Tuning a minibinder against a Bacteroidota acyl transferase

The target was an acyl transferase from Bacteroidota. Its binding site combined a helical patch of hydrophobic and amide side chains with neighbouring loops bearing prolines, nonpolar residues and acidic groups.

Target sequence: MTYNFVQERDHLYQHYYKINTSASSDNNEFILKLFKFQYKYNNIYRQYCKNLGIIGDKIKYIKEIPFLPISAFKNHEIKTGYFDSEVIFTSSGTTGFQSSKHHVRNVKHYLRNTEVIWNHHFSDKKTFCFFALLPGYLEREGSSLISMMNHFIQNSEFKQSGFYLRNHDELYAQLNHCKLNKIPTVLIGVTYALLDFTNDYQLDFPELVIIETGGMKGQRPELIKSELHKLLIPKFGVTKIYSEYGMTELLSQAYTKGENIFYNNPYFQISIKQLNDPISDEYRSKPGIICVTDLANIDSCAFIQTEDMGTKFSDSQFEVSGRINASDQRGCNLLIQEIANVSQ

Starting binder, 92 residues: MKKLTKEELEELEKNEKFLERILKGMEENKDDPISFMLYGSMFIEFVAFPLPSEEAEKFLEKQMEKKVKTGKLSEEVKEFLEKELENVRKER

Co-folded model of the target and the binder:
């Protein structure tokens, strides 16, 4: 590591801490500096740009910034510069396959970022009692979601905050206690675990903030989500269910406001790309690949192409419609199949 | 046979060129593990994951076989890509 690298990194972090959480802030200068920094000091990201025929020194506009395929986190150490990782966040992999690994230089930076984003979308995290129903995640090491929720739980003003697995009777008792004592309460859970809870328990807790995260296994989760929210709403006595969008390879999150529309924030911005065009941005209410600009991810890679499909409705609003799969055909896949039919 | 729109023809042409870039890049970079595996990631996310059917996958495999026979693709790279296609299928 050279003096110039450390100085440039420190300047980016100083700029990051000054990012205005107002929606009117223009972060384009920071994003371009972040790109140039990562192009210079991240050999994996630089090689990806080279594979695309992109000369990073010539990039002048945000729309020209290429997004790294998320699967690169399975096969490479994605680091900007050199550092010993304080933590390595991992994804749950399919049986027999390599999981993604996110090397995090500074865990306190990650945790502070989760707080700032939470406070942007909700009120101060300290004023909530947090219950986390996260089976699968809690039962393995390396979950960024667990790291965030543990941080919120430990820093809550309410000591009854905690994690739950299959001990639904204890969760039910705690939720009722919070209702009766008018404690501001968040229940965050994996969608299937929330459903399982409601098989045996019903509440009338209209003030409860329910956040679902993760998805159902397999198919068209956005359609299943709408139906699941309709099932969950009467079981908790709430009027809406919130959603969280995050993943192992990101330090930042997005949240809904109780509808199926996610909101950008100062640290989390998205672009929609065509399935086979990593460079263009399709902002015209067309479904495509969600690409994330994660302004907090200074030490790894800020520019990630996900495996999720979505639609951008405005500069601040987007929908997540699911993961790419064979039954969810869009765009160029039809054309490849037509070539196969003609070529015979 | 259904007539393709102008937009459909332009998209088809773009997709074919992008796939050719990936295959050529992998063949030319077999001795550069970083570049080779990054082209592999491009193949996974831009080609394999979007494939709409098993028929499309088999067509792609046949196209890679043709390229091996004409010397434009090595058997080594074809076998690597077929393994990646299998891995993507299992993740679905």
């Amino acid at each position: 590591m050279t003096y110039n690298f450390v100085q440039e990194r420190d300047h980016l972090y100083q700029h990051y801490y000054k990012i205005n959480t107002s929606a009117s802030s223009d972060n384009n200068e920071f994003i371009l500096k972040l790109f140039k920094f990562q192009y210079k000091y991240n050999n994996i990201y630089r090689q990806y740009c080279k594979n695309l025929g992109i000369i990073g020194d010539k990039i002048k506009y945000i729309k020209e910034i290429p997004f790294l395929p998320i699967s690169a986190f399975k096969n490479h150490e994605i680091k900007t510069g050199y550092f010993d990782s304080e933590v390595i966040f991992t994804s749950s992999g399919t049986t027999g396959f390599q999981s993604s690994k996110h090397h995090v230089r500074n865990v306190k930076h990650y945790l502070r970022n989760t707080e700032v984003i939470w406070n942007h979308h909700f009120s101060d995290k300290k004023t909530f009692c947090f219950f986390a129903l996260l089976p699968g995640y809690l039962e393995r090491e390396g979950s960024s979601l667990i790291s965030m929720m543990n941080h919120f739980i430990q820093n809550s003003e309410f000591k009854q905050s905690g994690f739950y697995l299959r001990n639904h009777d204890e969760l039910y008792a705690q939720l009722n206690h919070c209702k009766l004592n008018k404690i501001p309460t968040v229940l965050i859970g994996v969608t299937y675990a929330l459903l399982d809870f409601t098989n045996d328990y019903q509440l009338d807790f209209p003030e409860l903030v329910i956040i679902e995260t993760g998805g159902m296994k397999g198919q068209r989760p956005e359609l299943i989500k709408s139906e699941l929210h309709k099932l969950l709403i009467p079981k908790f006595g709430v009027t809406k269910i919130y959603s969280e969008y995050g993943m192992t390879e990101l330090l930042s999150q997005a949240y809904t406001k109780g509808e199926n529309i996610f909101y950008n924030n100062p640290y989390f911005q998205i672009s929609i790309k065509q399935l086979n065009d990593p460079i263009s941005d399709e902002y015209r209410s067309k479904p495509g690949i969600i690409c994330v600009t994660d302004l907090a991810n200074i030490d790894s890679c800020a520019f990630i192409q996900t495996e999720d499909m979505g639609t951008k409705f405005s500069d601040s609003q987007f929908e997540v419609s699911g993961r790419i799969n064979a039954s969810d055909q869009r765009g160029c896949n039809l054309l490849i199949q037509e070539i196969a039919n003609v070529s015979q | 046979m259904k007539k393709l729109t102008k937009e459909e023809l332009e998209e088809l042409e773009k997709n074919e060129k992008f796939l050719e870039r990936i295959l050529k890049g992998m063949e030319e970079n077999k001795d550069d593990p970083i570049s080779f595996m990054l082209y592999g990631s491009m193949f996974i996310e831009f080609v394999a994951f979007p494939l709409p059917s098993e028929e499309a996958e088999k067509f792609l495999e046949k196209q890679m076989e043709k390229k091996v026979k004409t010397g434009k693709l090595s058997e080594e790279v074809k076998e690597f890509l077929e393994k990646e296609l299998e891995n993507v299928r299992k993740e679905r």

At the outset, the binder's second helix lay against target Ile44, Gln47, Tyr48, Asn51 and Leu52, and the loop after it reached target Leu275, Ile324 and Asn333. Each variant was compared with its parent, the best design up to that point. Every structure and outcome here was computed, and none was measured.

1. L51N gave a predicted loss. In the binder's loop, leucine had rested against target Ile336, whereas asparagine only grazed target Asn333. Giving up a hydrophobic contact may have been the cost, though the salt bridge from binder Lys14 to target Asp277 also disappeared.

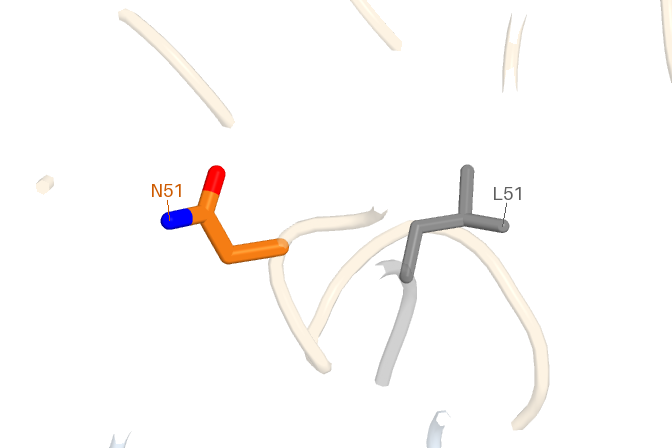
L51N with the old binder laid onto the new pose, old side chain gray and new orange; target residues, otherwise blue, were too distant to draw. Here and below, any dashes link polar atoms that lie close in one sampled model; the text counts only contacts that most of the models share.

2. R92N left the prediction essentially unchanged, and the parent stayed. The binder's terminal arginine had only brushed target Asn325, and asparagine made similarly faint contact with target Arg323.

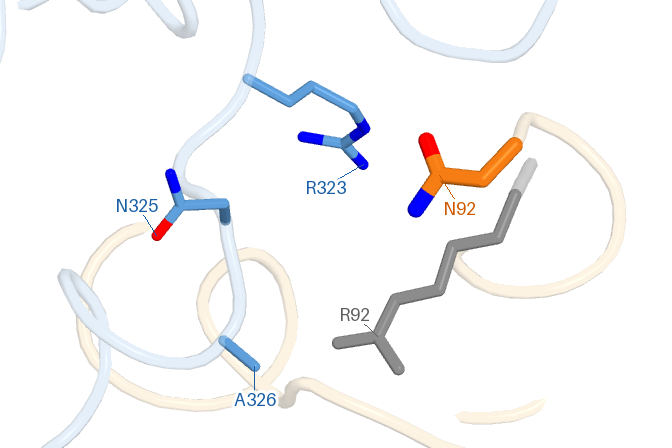
R92N near target Arg323, Asn325 and Ala326.

3. S35L caused a large predicted loss. This serine in the binder's second helix had sat against target Gln47 and hydrogen-bonded to target Asn51 through both backbone and side chain. The variant could not be placed reliably. Leucine lacks the hydroxyl and was probably too bulky for the spot.

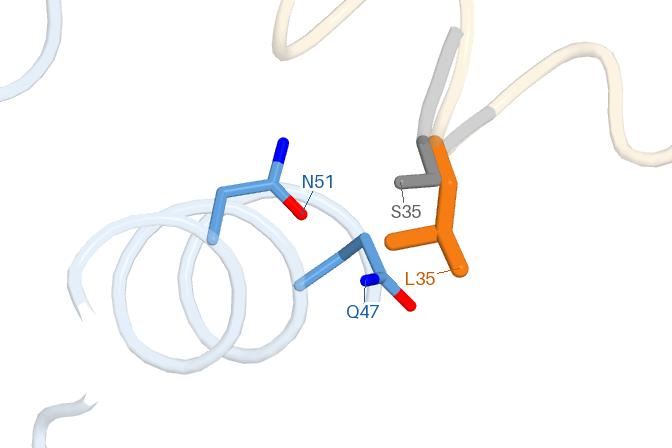
S35L laid onto the parent's pose, with target Gln47 and Asn51.

4. E16K/F49W came out as a predicted loss. Binder position 16 traded contact with target Ile339 for a salt bridge to target Glu338. The tryptophan kept phenylalanine's partners, target Glu307 and Ile324, while hydrogen-bonding to the former and reaching target Arg323. However, binder Ser35 and Pro50 lost their backbone hydrogen bonds to the target, which may have outweighed the additions.

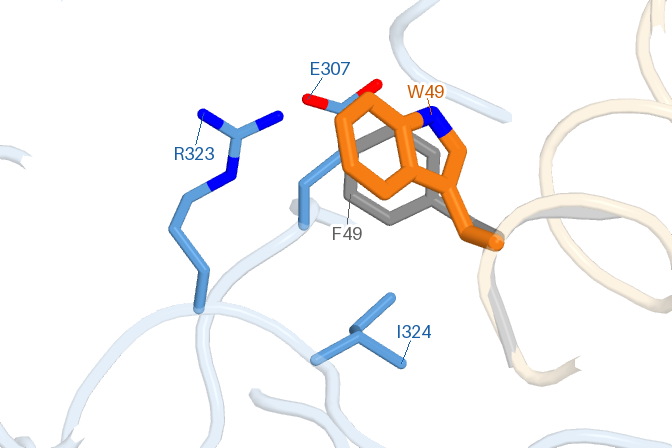
F49W among target Glu307, Arg323 and Ile324.

5. E8D was predicted to be neutral and was not kept. On the binder's first helix, glutamate had skimmed target Leu335, and the shorter aspartate leaned on target Leu334. Neither acid is a natural partner for leucine.

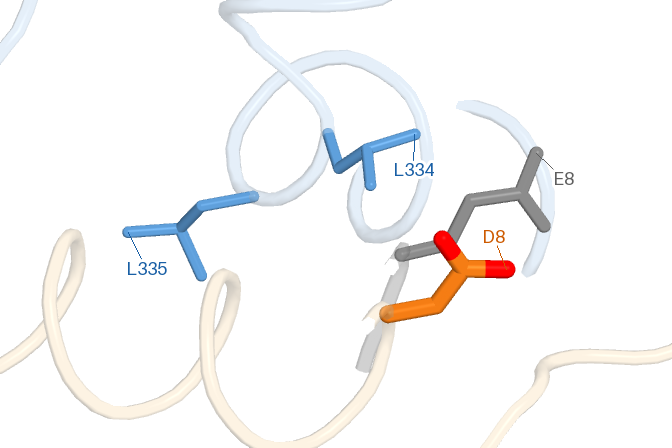
E8D beside target Leu334 and Leu335.

6. With P50L came a large predicted loss. The binder's proline had touched target Leu275 and made a backbone hydrogen bond to target Asn333. No dependable binding mode emerged for the variant, perhaps because proline's rigid ring had helped shape the loop.

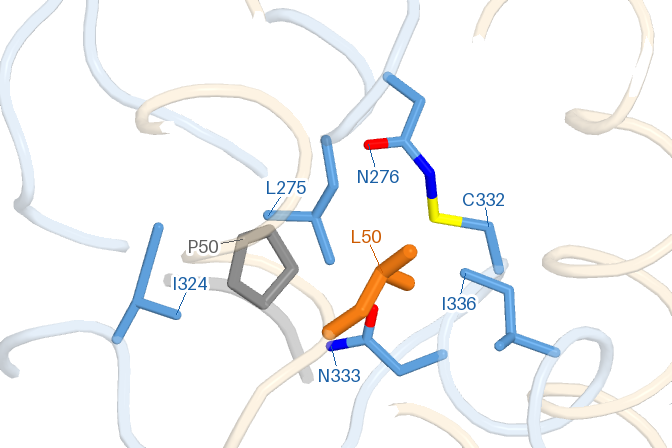
P50L laid onto the parent's pose, near target Leu275, Asn276 and Asn333.

7. L38V/F49Q produced a large predicted loss. Binder Leu38 had nestled among target Ile44, Gln47, Tyr48 and His76, while binder Phe49 had met target Glu307 and Ile324. Valine has less reach and glutamine is polar, so either could have hurt, but the modelled complex was too uncertain to interpret.

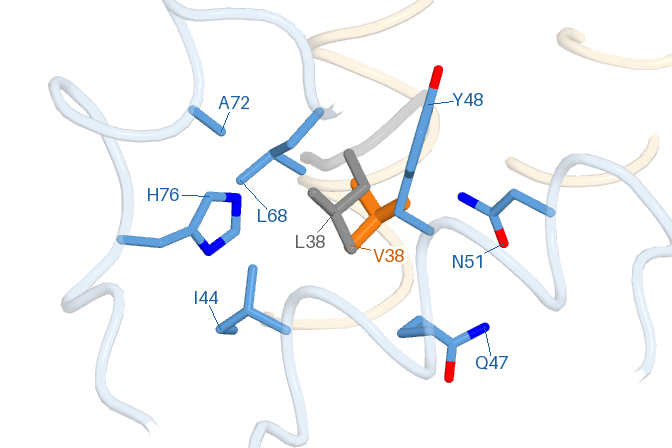
L38V laid onto the parent's pose, with target Ile44, Gln47, Tyr48 and His76.

8. For L38V/M42Y, the predicted loss was large. Binder Met42 had lain against target Tyr48, Asn51 and Leu52, one helical turn from binder Leu38, and the variant found no convincing position. Sharing L38V with the previous variant cast suspicion on valine, although a stiff ring in place of flexible methionine could also have spoiled the fit.

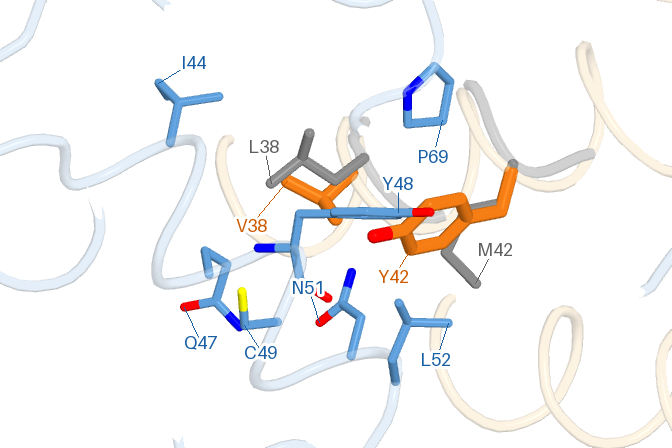
L38V/M42Y laid onto the parent's pose, facing target Ile44, Tyr48, Asn51 and Leu52.

9. E8Y/N15Q led to a predicted loss. Both original side chains had only skirted the target. Binder Tyr8 remained marginal, while binder Gln15 settled against target Asn276. The binder shifted, giving its Phe49 new partners but breaking its Lys14 salt bridge and Ser35 backbone hydrogen bond, apparently a poor exchange.

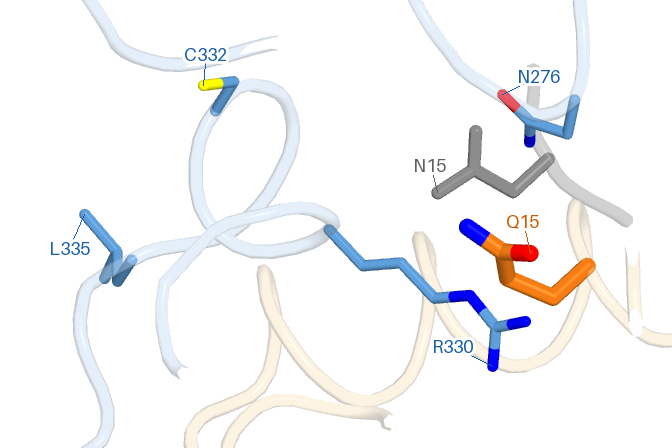
N15Q near target Asn276, Cys332 and Leu335.

10. P50M/F59E made little predicted difference, so the parent remained. Methionine kept proline's contact with target Leu275 and added target Cys332, but dropped the backbone hydrogen bond. On the binder's third helix, glutamate retained target Ala340 and let go of target Ile339. Methionine's flexibility may have let it fit where leucine had not, though the paired substitution clouded that reading.

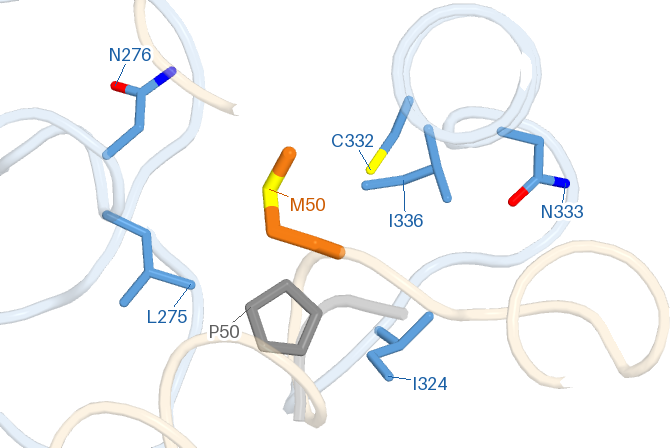
P50M with target Leu275, Cys332 and Asn333.

11. I34Y brought a large predicted loss. Binder Ile34 had fitted against target Ile44 and Gln47, and with tyrosine there the binder's placement became unreliable. The long aromatic side chain may have needed more room than this patch offered.

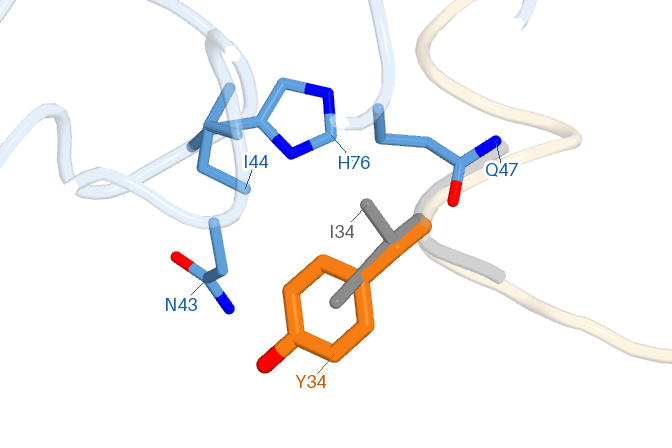
I34Y laid onto the parent's pose, by target Asn43, Ile44 and Gln47.

12. K66Y/E91K delivered a predicted gain and became the parent. On the fourth helix, binder Glu91 had paired with target Lys74 but sat near the like-charged target Glu307. Lysine reversed this, bridging to Glu307 while lying near Lys74, and also reached target Phe97. Binder position 66 went from no steady contact to a glancing one with target Gln344. That made E91K the likelier contributor, but neither substitution was tested alone.

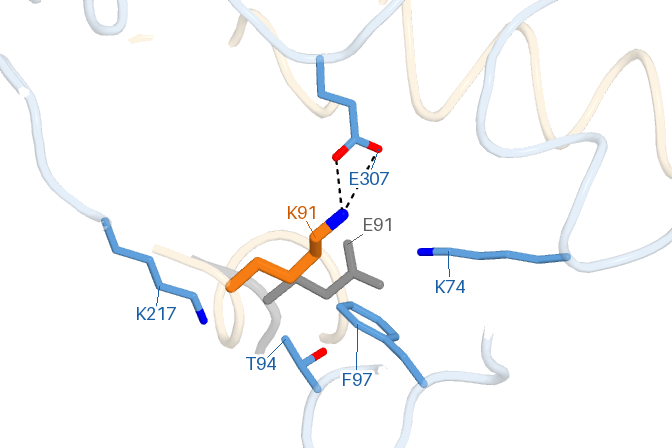
E91K among target Lys74, Phe97 and Glu307.

13. F43L/P50V resulted in a large predicted loss. Binder Phe43 had made no steady target contact, and in this parent binder Pro50 only brushed target Asn276 and Arg330. Those contacts did not explain the result, and the variant gave no trustworthy complex. The binder's own fold or loop shape may have suffered.

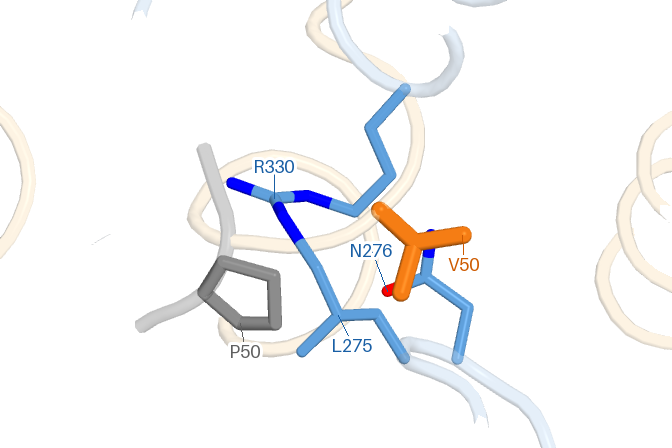
P50V laid onto the parent's pose, near target Leu275, Asn276 and Arg330.

14. S41I earned a predicted gain and was carried forward. Serine, on the binder's second helix, had touched target Pro69 and hydrogen-bonded to target Ser71. Isoleucine instead covered target Pro69 and Ala72, and the binder shifted so that its Phe46 also met Pro69. Contacts with target Asn75 and His76 fell away, suggesting that the nonpolar fit was worth more than these polar neighbours.

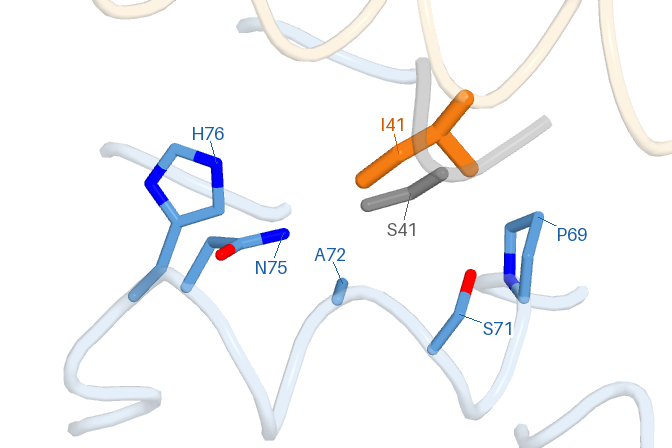
S41I with target Pro69, Ser71 and Ala72.

15. F46Y registered a predicted loss. Binder Phe46 had lain against target Pro69, Pro278 and Gln305. Tyrosine formed hydrogen bonds to target Tyr48 and Gln305, but the binder moved and the ring lost target Pro69 while picking up target Asn276. The new bonds may not have repaid the lost packing and the cost of taking a hydroxyl out of water.

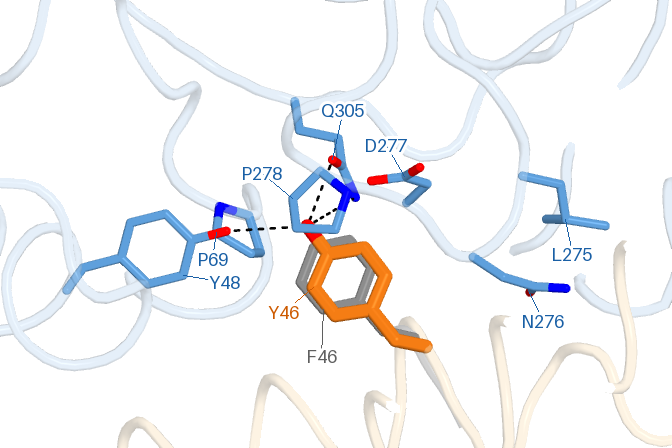
F46Y among target Tyr48, Pro69, Pro278 and Gln305.

16. P50N was a predicted loss. Proline had rested on target Leu275 and Asn276 in this parent, whereas asparagine offered only a backbone hydrogen bond to target Gln329. As the binder shifted, its Met42 left target Asn51 and Leu52, and its Phe46 left target Pro69. A change in the loop thus seemed to unsettle the preceding helix.

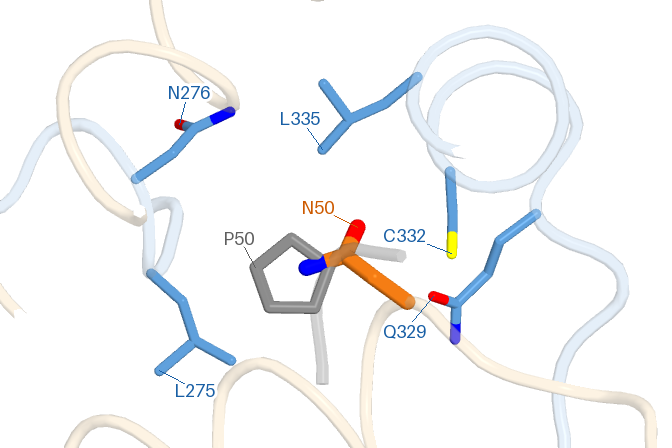
P50N near target Leu275, Asn276 and Gln329.

17. K91S yielded a predicted gain and was kept. By this stage binder Lys91 had no steady target contact, its earlier salt bridge gone. Serine tucked against target Phe97, the binder shifted, and its Arg92 came to lie against target Glu307. The smaller side chain plausibly let this end of the binder settle closer.

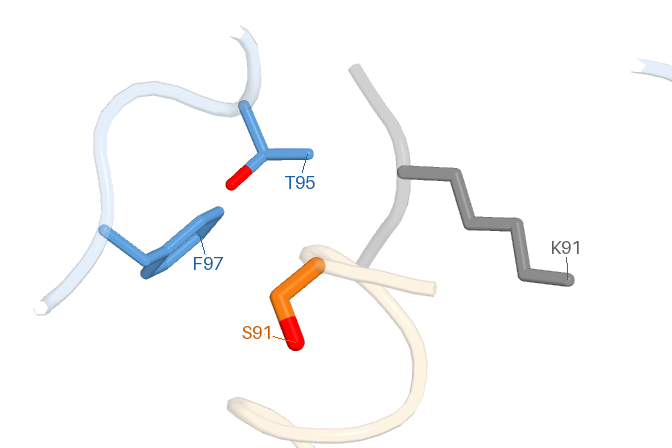
K91S with the old binder laid onto the new pose, beside target Thr95 and Phe97.

The best design was variant 17, which carried S41I/K66Y/E91S relative to the start and represented a large predicted gain over it, with a confidently modelled interface.

Final sequence: MKKLTKEELEELEKNEKFLERILKGMEENKDDPISFMLYGIMFIEFVAFPLPSEEAEKFLEKQMEYKVKTGKLSEEVKEFLEKELENVRKSR

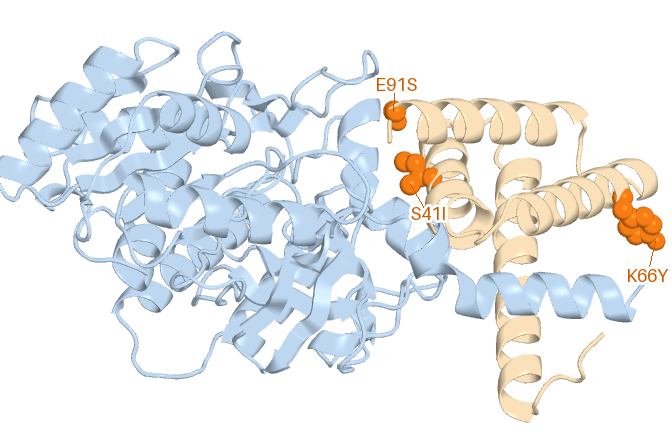
The whole final complex, with the target pale blue, the binder pale orange and the side chains that differ from the start as orange spheres.

Against this target, the predictions favored a closely fitted, mostly hydrophobic face on the binder's second helix. Binder Ile34, Leu38 and Met42 supplied nonaromatic side chains for the target helix running from Ile44 to Leu52, while the small binder Ser35 hydrogen-bonded to target Asn51. Around target Pro69, nonpolar groups were preferred: isoleucine over serine at binder position 41, and phenylalanine over tyrosine at 46.

In the binder's following loop, the predictions favored keeping Phe49, Pro50 and Leu51, with methionine the only tolerated replacement tried at 50, and then as part of a pair. At the edges, the best design placed a small residue at binder position 91 against target Phe97, and the positive binder Lys14 and Arg92 opposite target Asp277 and Glu307. The predictions argued against extra bulk at binder positions 34 and 35, against polar replacements in the loop, and against new hydrogen bonds that came at the expense of the existing fit.